# Shaping a minibinder against ribosomal protein S8

The starting design is a 64-residue minibinder that lays two helices, and the loop between them, against 30S ribosomal protein S8 from Cyanidioschyzon merolae.

Target: MNYILNSFINRINVIKKKNVPSFLVTYSPIILDLLHLLLHEGFIIKISIVDHSNILIHLNPNCKFQLKLFKKTFNIKNIKKKYFSLIFSTSKGFFFEDYYCFKNIPKGKPMFIIIHEK

Starting binder: DGRYEKLAKMIRNRLKFGVMSPEKLTEVLRFLKENGQEKYIREVVDAVRKYRPDLVEVAERALS

Predicted starting complex, target first:
Amino acid sequence: MNYILNSFINRINVIKKKNVPSFLVTYSPIILDLLHLLLHEGFIIKISIVDHSNILIHLNPNCKFQLKLFKKTFNIKNIKKKYFSLIFSTSKGFFFEDYYCFKNIPKGKPMFIIIHEK
Amino acid sequence: DGRYEKLAKMIRNRLKFGVMSPEKLTEVLRFLKENGQEKYIREVVDAVRKYRPDLVEVAERALS
Repeated sequence: MNYILNSFINRINVIKKKNVPSFLVTYSPIILDLLHLLLHEGFIIKISIVDHSNILIHLNPNCKFQLKLFKKTFNIKNIKKKYFSLIFSTSKGFFFEDYYCFKNIPKGKPMFIIIHEK
Repeated sequence: DGRYEKLAKMIRNRLKFGVMSPEKLTEVLRFLKENGQEKYIREVVDAVRKYRPDLVEVAERALS
């Protein structure tokens, strides 16, 4: 599982840095859950099922970001010079931090961080 | 209540960086309307007009 997440994180970060509009990923339930969240939030504009094993992801060309796994040792002060968004893992799935302000969702723990770039 | 202010600030930042879907904007505005939060509705709509004018009609529909 950690290999699958790390591989996806590295790949999406490279694709965004190169400004490539779309890429393929191998299906995984945890990756699909994350992709649906990113689609709902506007980081991804479209998800297309290509075959049994592959999903084509269309990235939002108007935003640049890095995705990272959250670590307790993360230096929040350096990140605060940039805008960032936390993604929490809960028993009901992944949610961005702002959901705690307007939805009744279970308490979770931070699992991903998105760092917005200019 | 501090949660409405916090929400409006986070949504403004999302709009500023261009990261907002019509569905998410609709959910937030309807939540604020259901809770009578006219000040923060205006703040969000102002941010839509400034940063994402393409979403103005979505915001108006959510509030109608």

Binder helix 1 runs past target Cys101, Asp98 and Tyr83, with Arg14 forming a salt bridge to target Glu41. In the loop, binder Val19 rests against target Gly42, Phe43, Cys63 and His116. From helix 2, binder Lys24 pairs with target Glu41 and Asp98, while Val28 and Phe31 lean on target Phe102.

All structures and outcomes here come from computation, not from experiment. Each round makes replacements in the template, the best design so far, and is judged against it.

## The helices near the target's acidic residues

Round 1. Would R14K/K24P compromise the binder's hold on the target?

Prediction: Yes, it likely would. Binder Lys14 keeps the salt bridge to target Glu41 but loses Phe96. Binder Pro24 touches only target His40, giving up both salt bridges and the aromatic contacts of Lys24. New contacts between helix 1 and target Tyr99 apparently cannot compensate.

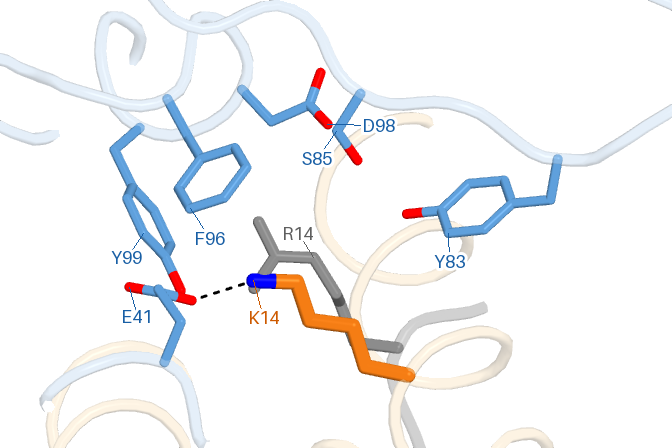
R14K amid target Glu41, Phe96 and Asp98, with the old side chain gray, the new one orange and target residues blue. Each close-up shows one of several predicted models, with close polar atoms joined by dashes; the text goes by what most predictions agree on, which may be fewer bonds.

Round 2. Is N13Q/F17L a neutral change for binding?

Prediction: Yes, about neutral, so the template stays. Binder Gln13 still meets target Tyr83, and binder Leu17 covers Tyr83 and His116 as phenylalanine does. An aromatic ring seems dispensable here.

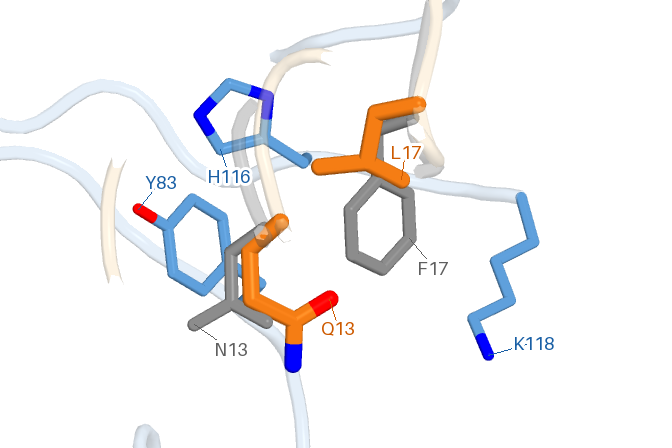
N13Q and F17L beside target Tyr83 and His116.

Round 3. Could K6E/K24Q boost binding?

Prediction: No, it likely reduces binding greatly. No reliable pose emerges, so the new contacts are unknown. In the template, binder Lys6 touches target Cys101 and Lys24 bridges Glu41 and Asp98. Removing two positive charges and adding a negative one plausibly suits this acidic surface poorly.

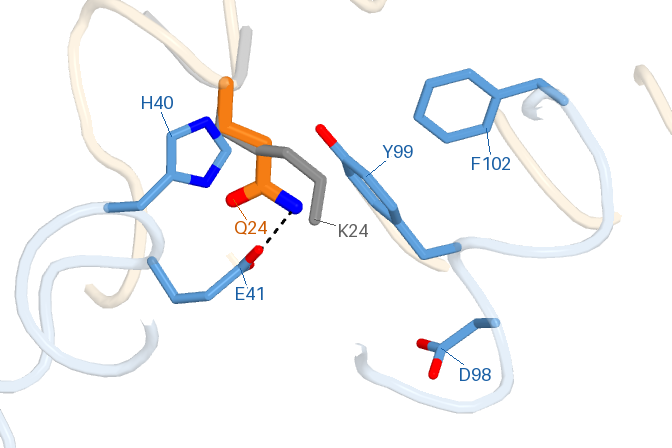
The K24Q site, with target Glu41, Asp98 and Tyr99.

## Helix 1 and its surroundings

Round 4. Which should bind more tightly, the F17H/M20L variant or the template?

Prediction: The template. Binder His17 retains target Tyr83 and His116, and loop residue Leu20 only grazes target Glu41, as methionine does. These contacts do not explain the decline.

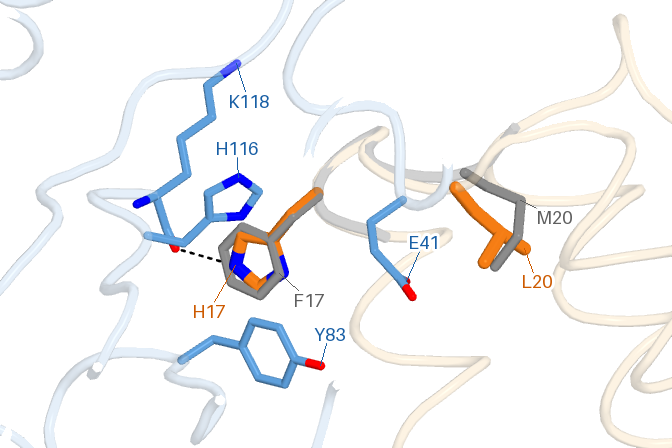
F17H and M20L with target Glu41, Tyr83 and His116.

Round 5. How would you characterise the effect of I11T/R14H?

Prediction: Neutral, with binding essentially unaltered and the template retained. Binder Thr11 loses a marginal contact with target Asp98. Binder His14 leaves target Glu41 and Phe96 to hydrogen-bond and stack against Tyr83, while the backbone of binder Met20 bonds to that of Glu41. These gains may offset the missing salt bridge.

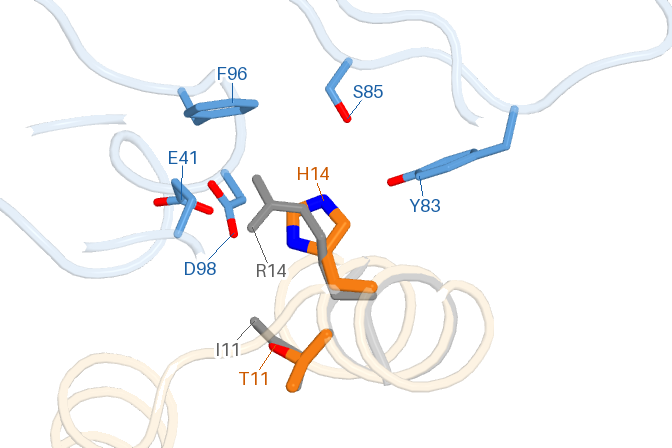
I11T and R14H near target Glu41, Tyr83 and Phe96.

Round 6. Good or bad for binding: F17M/K24L?

Prediction: Bad. Binder Met17 slips off target Tyr83 and His116, only brushing Asn62 and Cys63. Binder Leu24 touches target His40 and Tyr99 but has no charge to offer Glu41 or Asp98. Binder Lys6 and Leu7 also lose target Cys101.

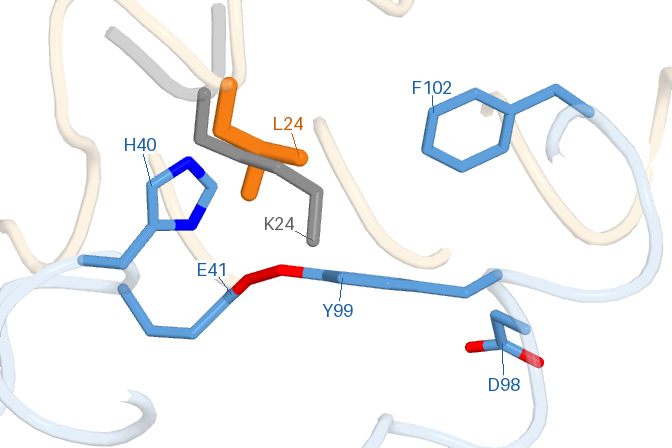
K24L among target His40, Glu41, Asp98 and Tyr99.

Round 7. Would M10A/F17M loosen the binder's hold?

Prediction: Unlikely; the hold probably stays the same, and the template stands. Binder Ala10 scarcely reaches target Asp98, where methionine makes full contact. This time binder Met17 stays on target Tyr83 and His116. Since methionine can be tolerated there, K24L looks the likelier cause of the decline in round 6.

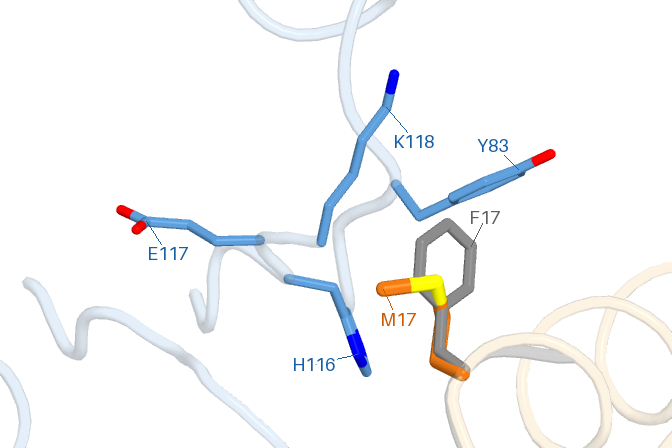
F17M next to target Tyr83 and His116.

Round 8. Is F17R/V19E neutral as far as binding goes?

Prediction: No, it is beneficial, and the variant becomes the template. Binder Arg17 and Glu19 both hydrogen-bond to target His116, where their predecessors offer only nonpolar contact, and Glu19 still lies against Phe43 and Cys63. Binder Arg14 gains a hydrogen bond to the backbone of target Glu41, and the Gly18 backbone gains one to target Asn60. This polar network seems to outweigh the loss of target Tyr83, though neither replacement can be credited alone.

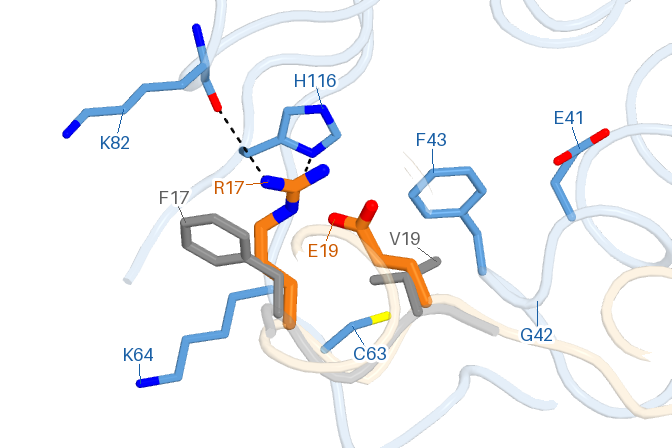
F17R and V19E with target Phe43, Cys63 and His116.

## The helices around target Phe102

Round 9. Could L7F/K24W strengthen binding?

Prediction: No, it likely weakens binding sharply. Binder Phe7 keeps target Phe102 but loses Cys101. Binder Trp24 lies against target His40, Glu41 and Tyr99 and even hydrogen-bonds to Glu41, yet both salt bridges are gone, and binder Arg14 loses some of its contact with Glu41. Bulk appears a poor substitute for charge.

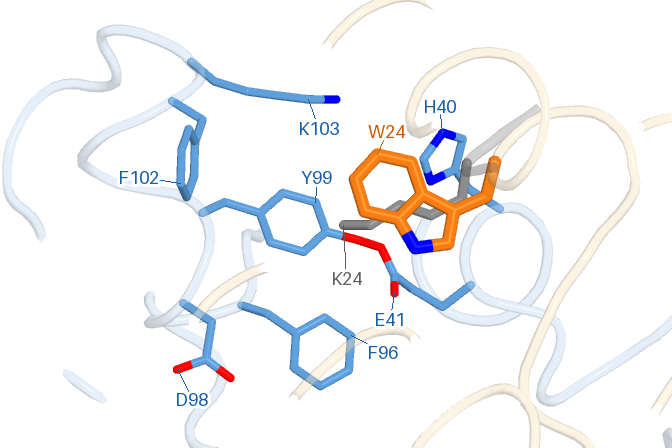
K24W among target His40, Glu41, Asp98 and Tyr99.

Round 10. Compare R17T/F31L with the template: which should bind more tightly?

Prediction: The template does. Binder Thr17 touches target His116 without arginine's hydrogen bond, and binder Arg14 loses a salt bridge to target Asp98. Binder Leu31 keeps target Phe102 and adds Cys101, so the lost polar links are the more visible explanation.

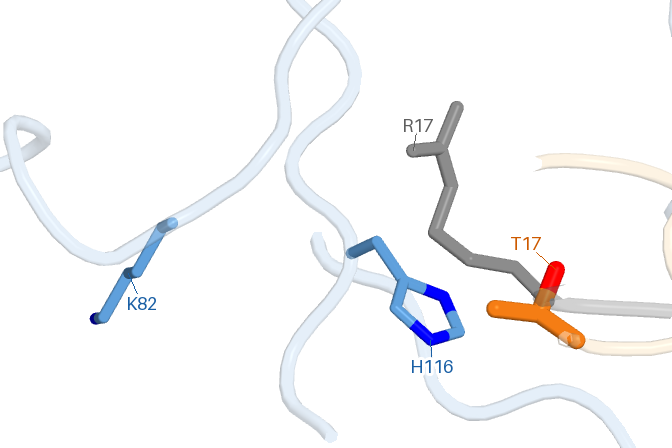
R17T beside target Lys82 and His116.

Round 11. What effect should K16R/F31W have on binding?

Prediction: A favourable one, and both replacements enter the template. Binder position 16 has no lasting target contact with either side chain, and binder Trp31 sits on target Phe102 as phenylalanine does. The broader ring may cover it better, but the contacts alone do not account for the gain.

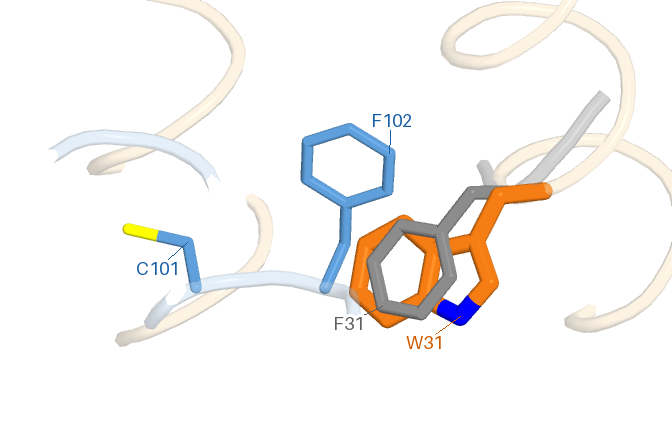
F31W by target Cys101 and Phe102.

## The loop and the flanking helices

Round 12. Is L7I/E19Q good or bad for binding?

Prediction: Bad, by a wide margin. Binder Ile7 keeps target Cys101 and Phe102. Binder Gln19 trades the hydrogen bond to target His116 for one to the backbone of Glu41. Binder Arg17 stops leaning on His116, and Arg14 loses target Phe96 and Asp98. The polar network may depend on glutamate, although isoleucine's branching could also disturb helix 1.

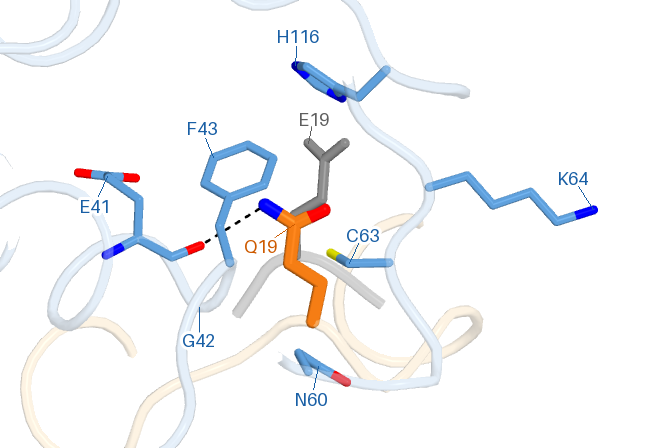
E19Q with target Glu41, Phe43 and His116.

Round 13. Would D1H/S21T compromise the binder's hold?

Prediction: Yes, probably. Binder residue 1 makes no persistent target contact before or after, and binder Thr21 preserves serine's hydrogen bond to the backbone of target His40. The contacts leave this result unexplained.

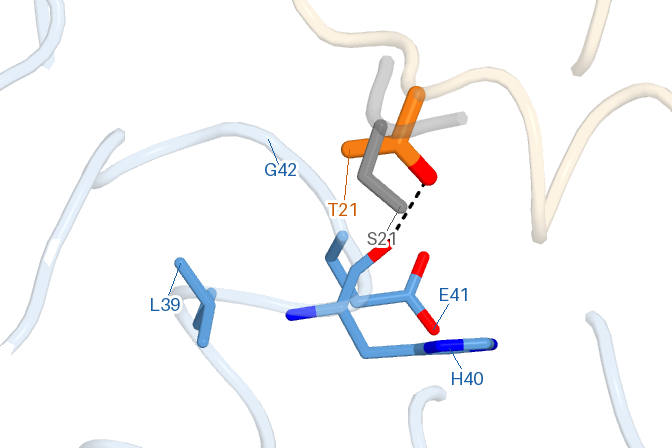
S21T alongside target His40 and Glu41.

Round 14. Is L7R/E27F a neutral change?

Prediction: No, it is severely detrimental, and the complex cannot be modelled with confidence. In the template, binder Leu7 nestles against target Cys101 and Phe102, while binder Glu27 hydrogen-bonds to target His40 and Tyr99 and pairs with Lys103. Putting a charge in the nonpolar site or a nonpolar ring in the polar one could each be disruptive.

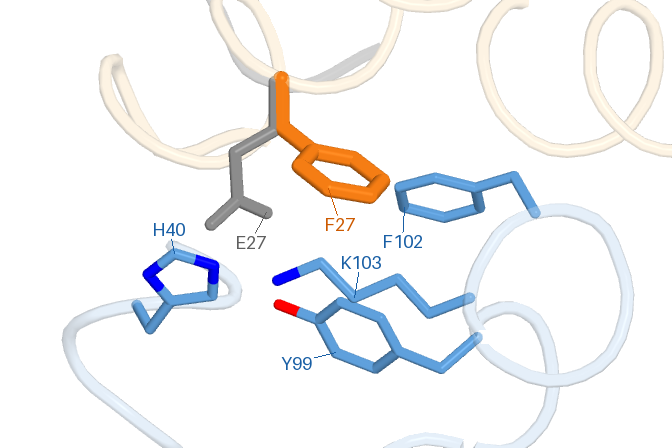
E27F laid onto the template's pose, near target His40, Tyr99 and Lys103.

Round 15. Could M10R/E19Y boost binding?

Prediction: No, binding likely falls steeply. Binder Arg10 leaves target Asp98 but gains a salt bridge to Glu97 and a hydrogen bond to Ser85. Binder Tyr19 still hydrogen-bonds to target His116. However, binder Arg17 shifts toward target Tyr83 and the like-charged Lys118, and that repulsion may be part of the cost.

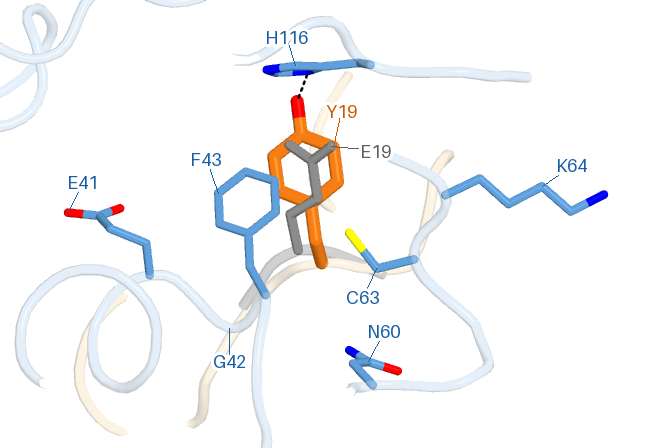
E19Y with target Phe43, Cys63 and His116.

## The face toward target Glu41 and Asp98

Round 16. Which should hold the target more tightly, L7V/K24Q or the template?

Prediction: The template, by far. The variant yields no trustworthy pose. Valine at binder position 7 has less reach than leucine toward target Cys101 and Phe102, and glutamine at 24 cannot form salt bridges to target Glu41 and Asp98. Either may matter, and K24Q also features in the similar outcome of round 3.

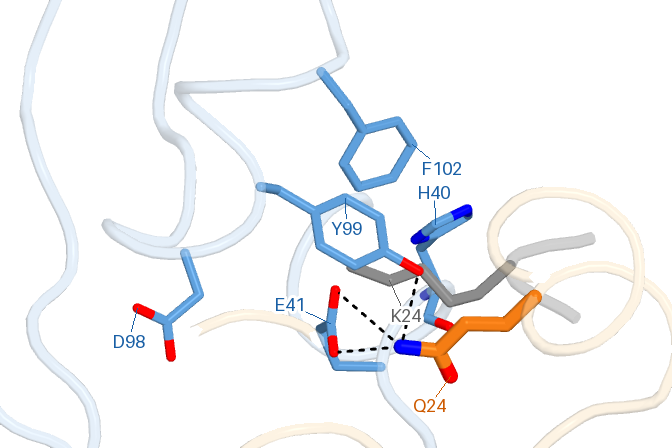
The K24Q site, with target Glu41, Asp98 and Phe102.

Round 17. How would you characterise the effect of D1H/R14K?

Prediction: Favourable; binding improves and the variant becomes the template. Binder His1 has no regular target contact. Binder Lys14 gives up target Phe96 and the bond to the Glu41 backbone, but lies against both Glu41 and Asp98 and keeps both salt bridges. Binder Lys6 moves from target Cys101 to pair with Glu97, and Met20 gains a backbone bond to Glu41. These gains seem to outweigh binder Glu19 approaching the like-charged Glu41. Both replacements appear earlier in poorer variants, which suggests that their partners or the older templates matter there.

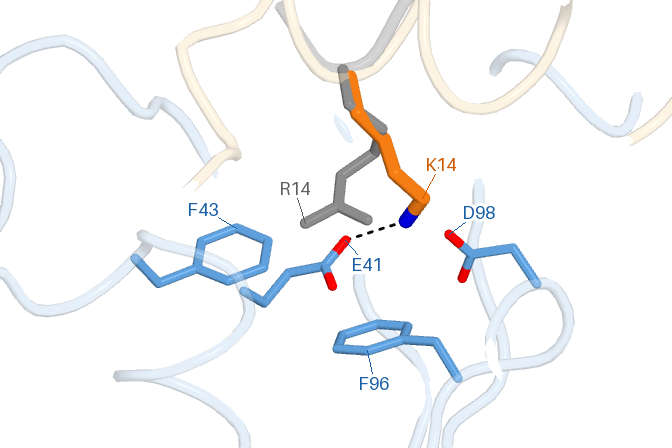
R14K with target Glu41, Phe96 and Asp98.

## The whole interface

The best design overall carries D1H/R14K/K16R/F17R/V19E/F31W. It has a confidently modelled interface and is predicted to bind far better than the start.

Final binder: HGRYEKLAKMIRNKLRRGEMSPEKLTEVLRWLKENGQEKYIREVVDAVRKYRPDLVEVAERALS

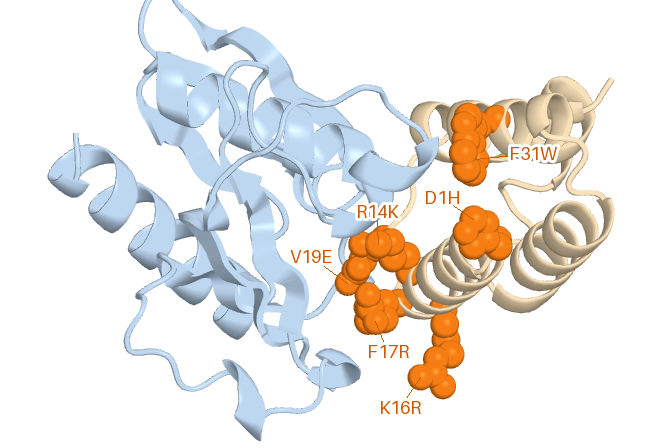
The final complex, with the target pale blue, the binder pale orange and the side chains that differ from the start as orange spheres.

What does this target want from a binder? The predictions favour positive charge facing target Glu41 and Asp98, above all lysine at binder position 24: every variant that replaces it fares worse, though each carries a second replacement. Position 14 is more forgiving, with lysine in the best design.

Around target Cys101 and Phe102, they favour a nonpolar cluster of binder Leu7, Val28 and Trp31. At target His116 they favour binder Arg17 and Glu19 together, with Glu19 also resting on Phe43. Binder Ser21 and Glu27 supply hydrogen bonds to target His40, and Glu27 and Lys6 add salt bridges to target Lys103 and Glu97, respectively.

The models counsel against removing the charge at binder positions 24 or 27, swapping out Leu7, or breaking up the Arg17 and Glu19 pair. Even conservative replacements deserve caution, since preserving a contact does not always preserve predicted binding.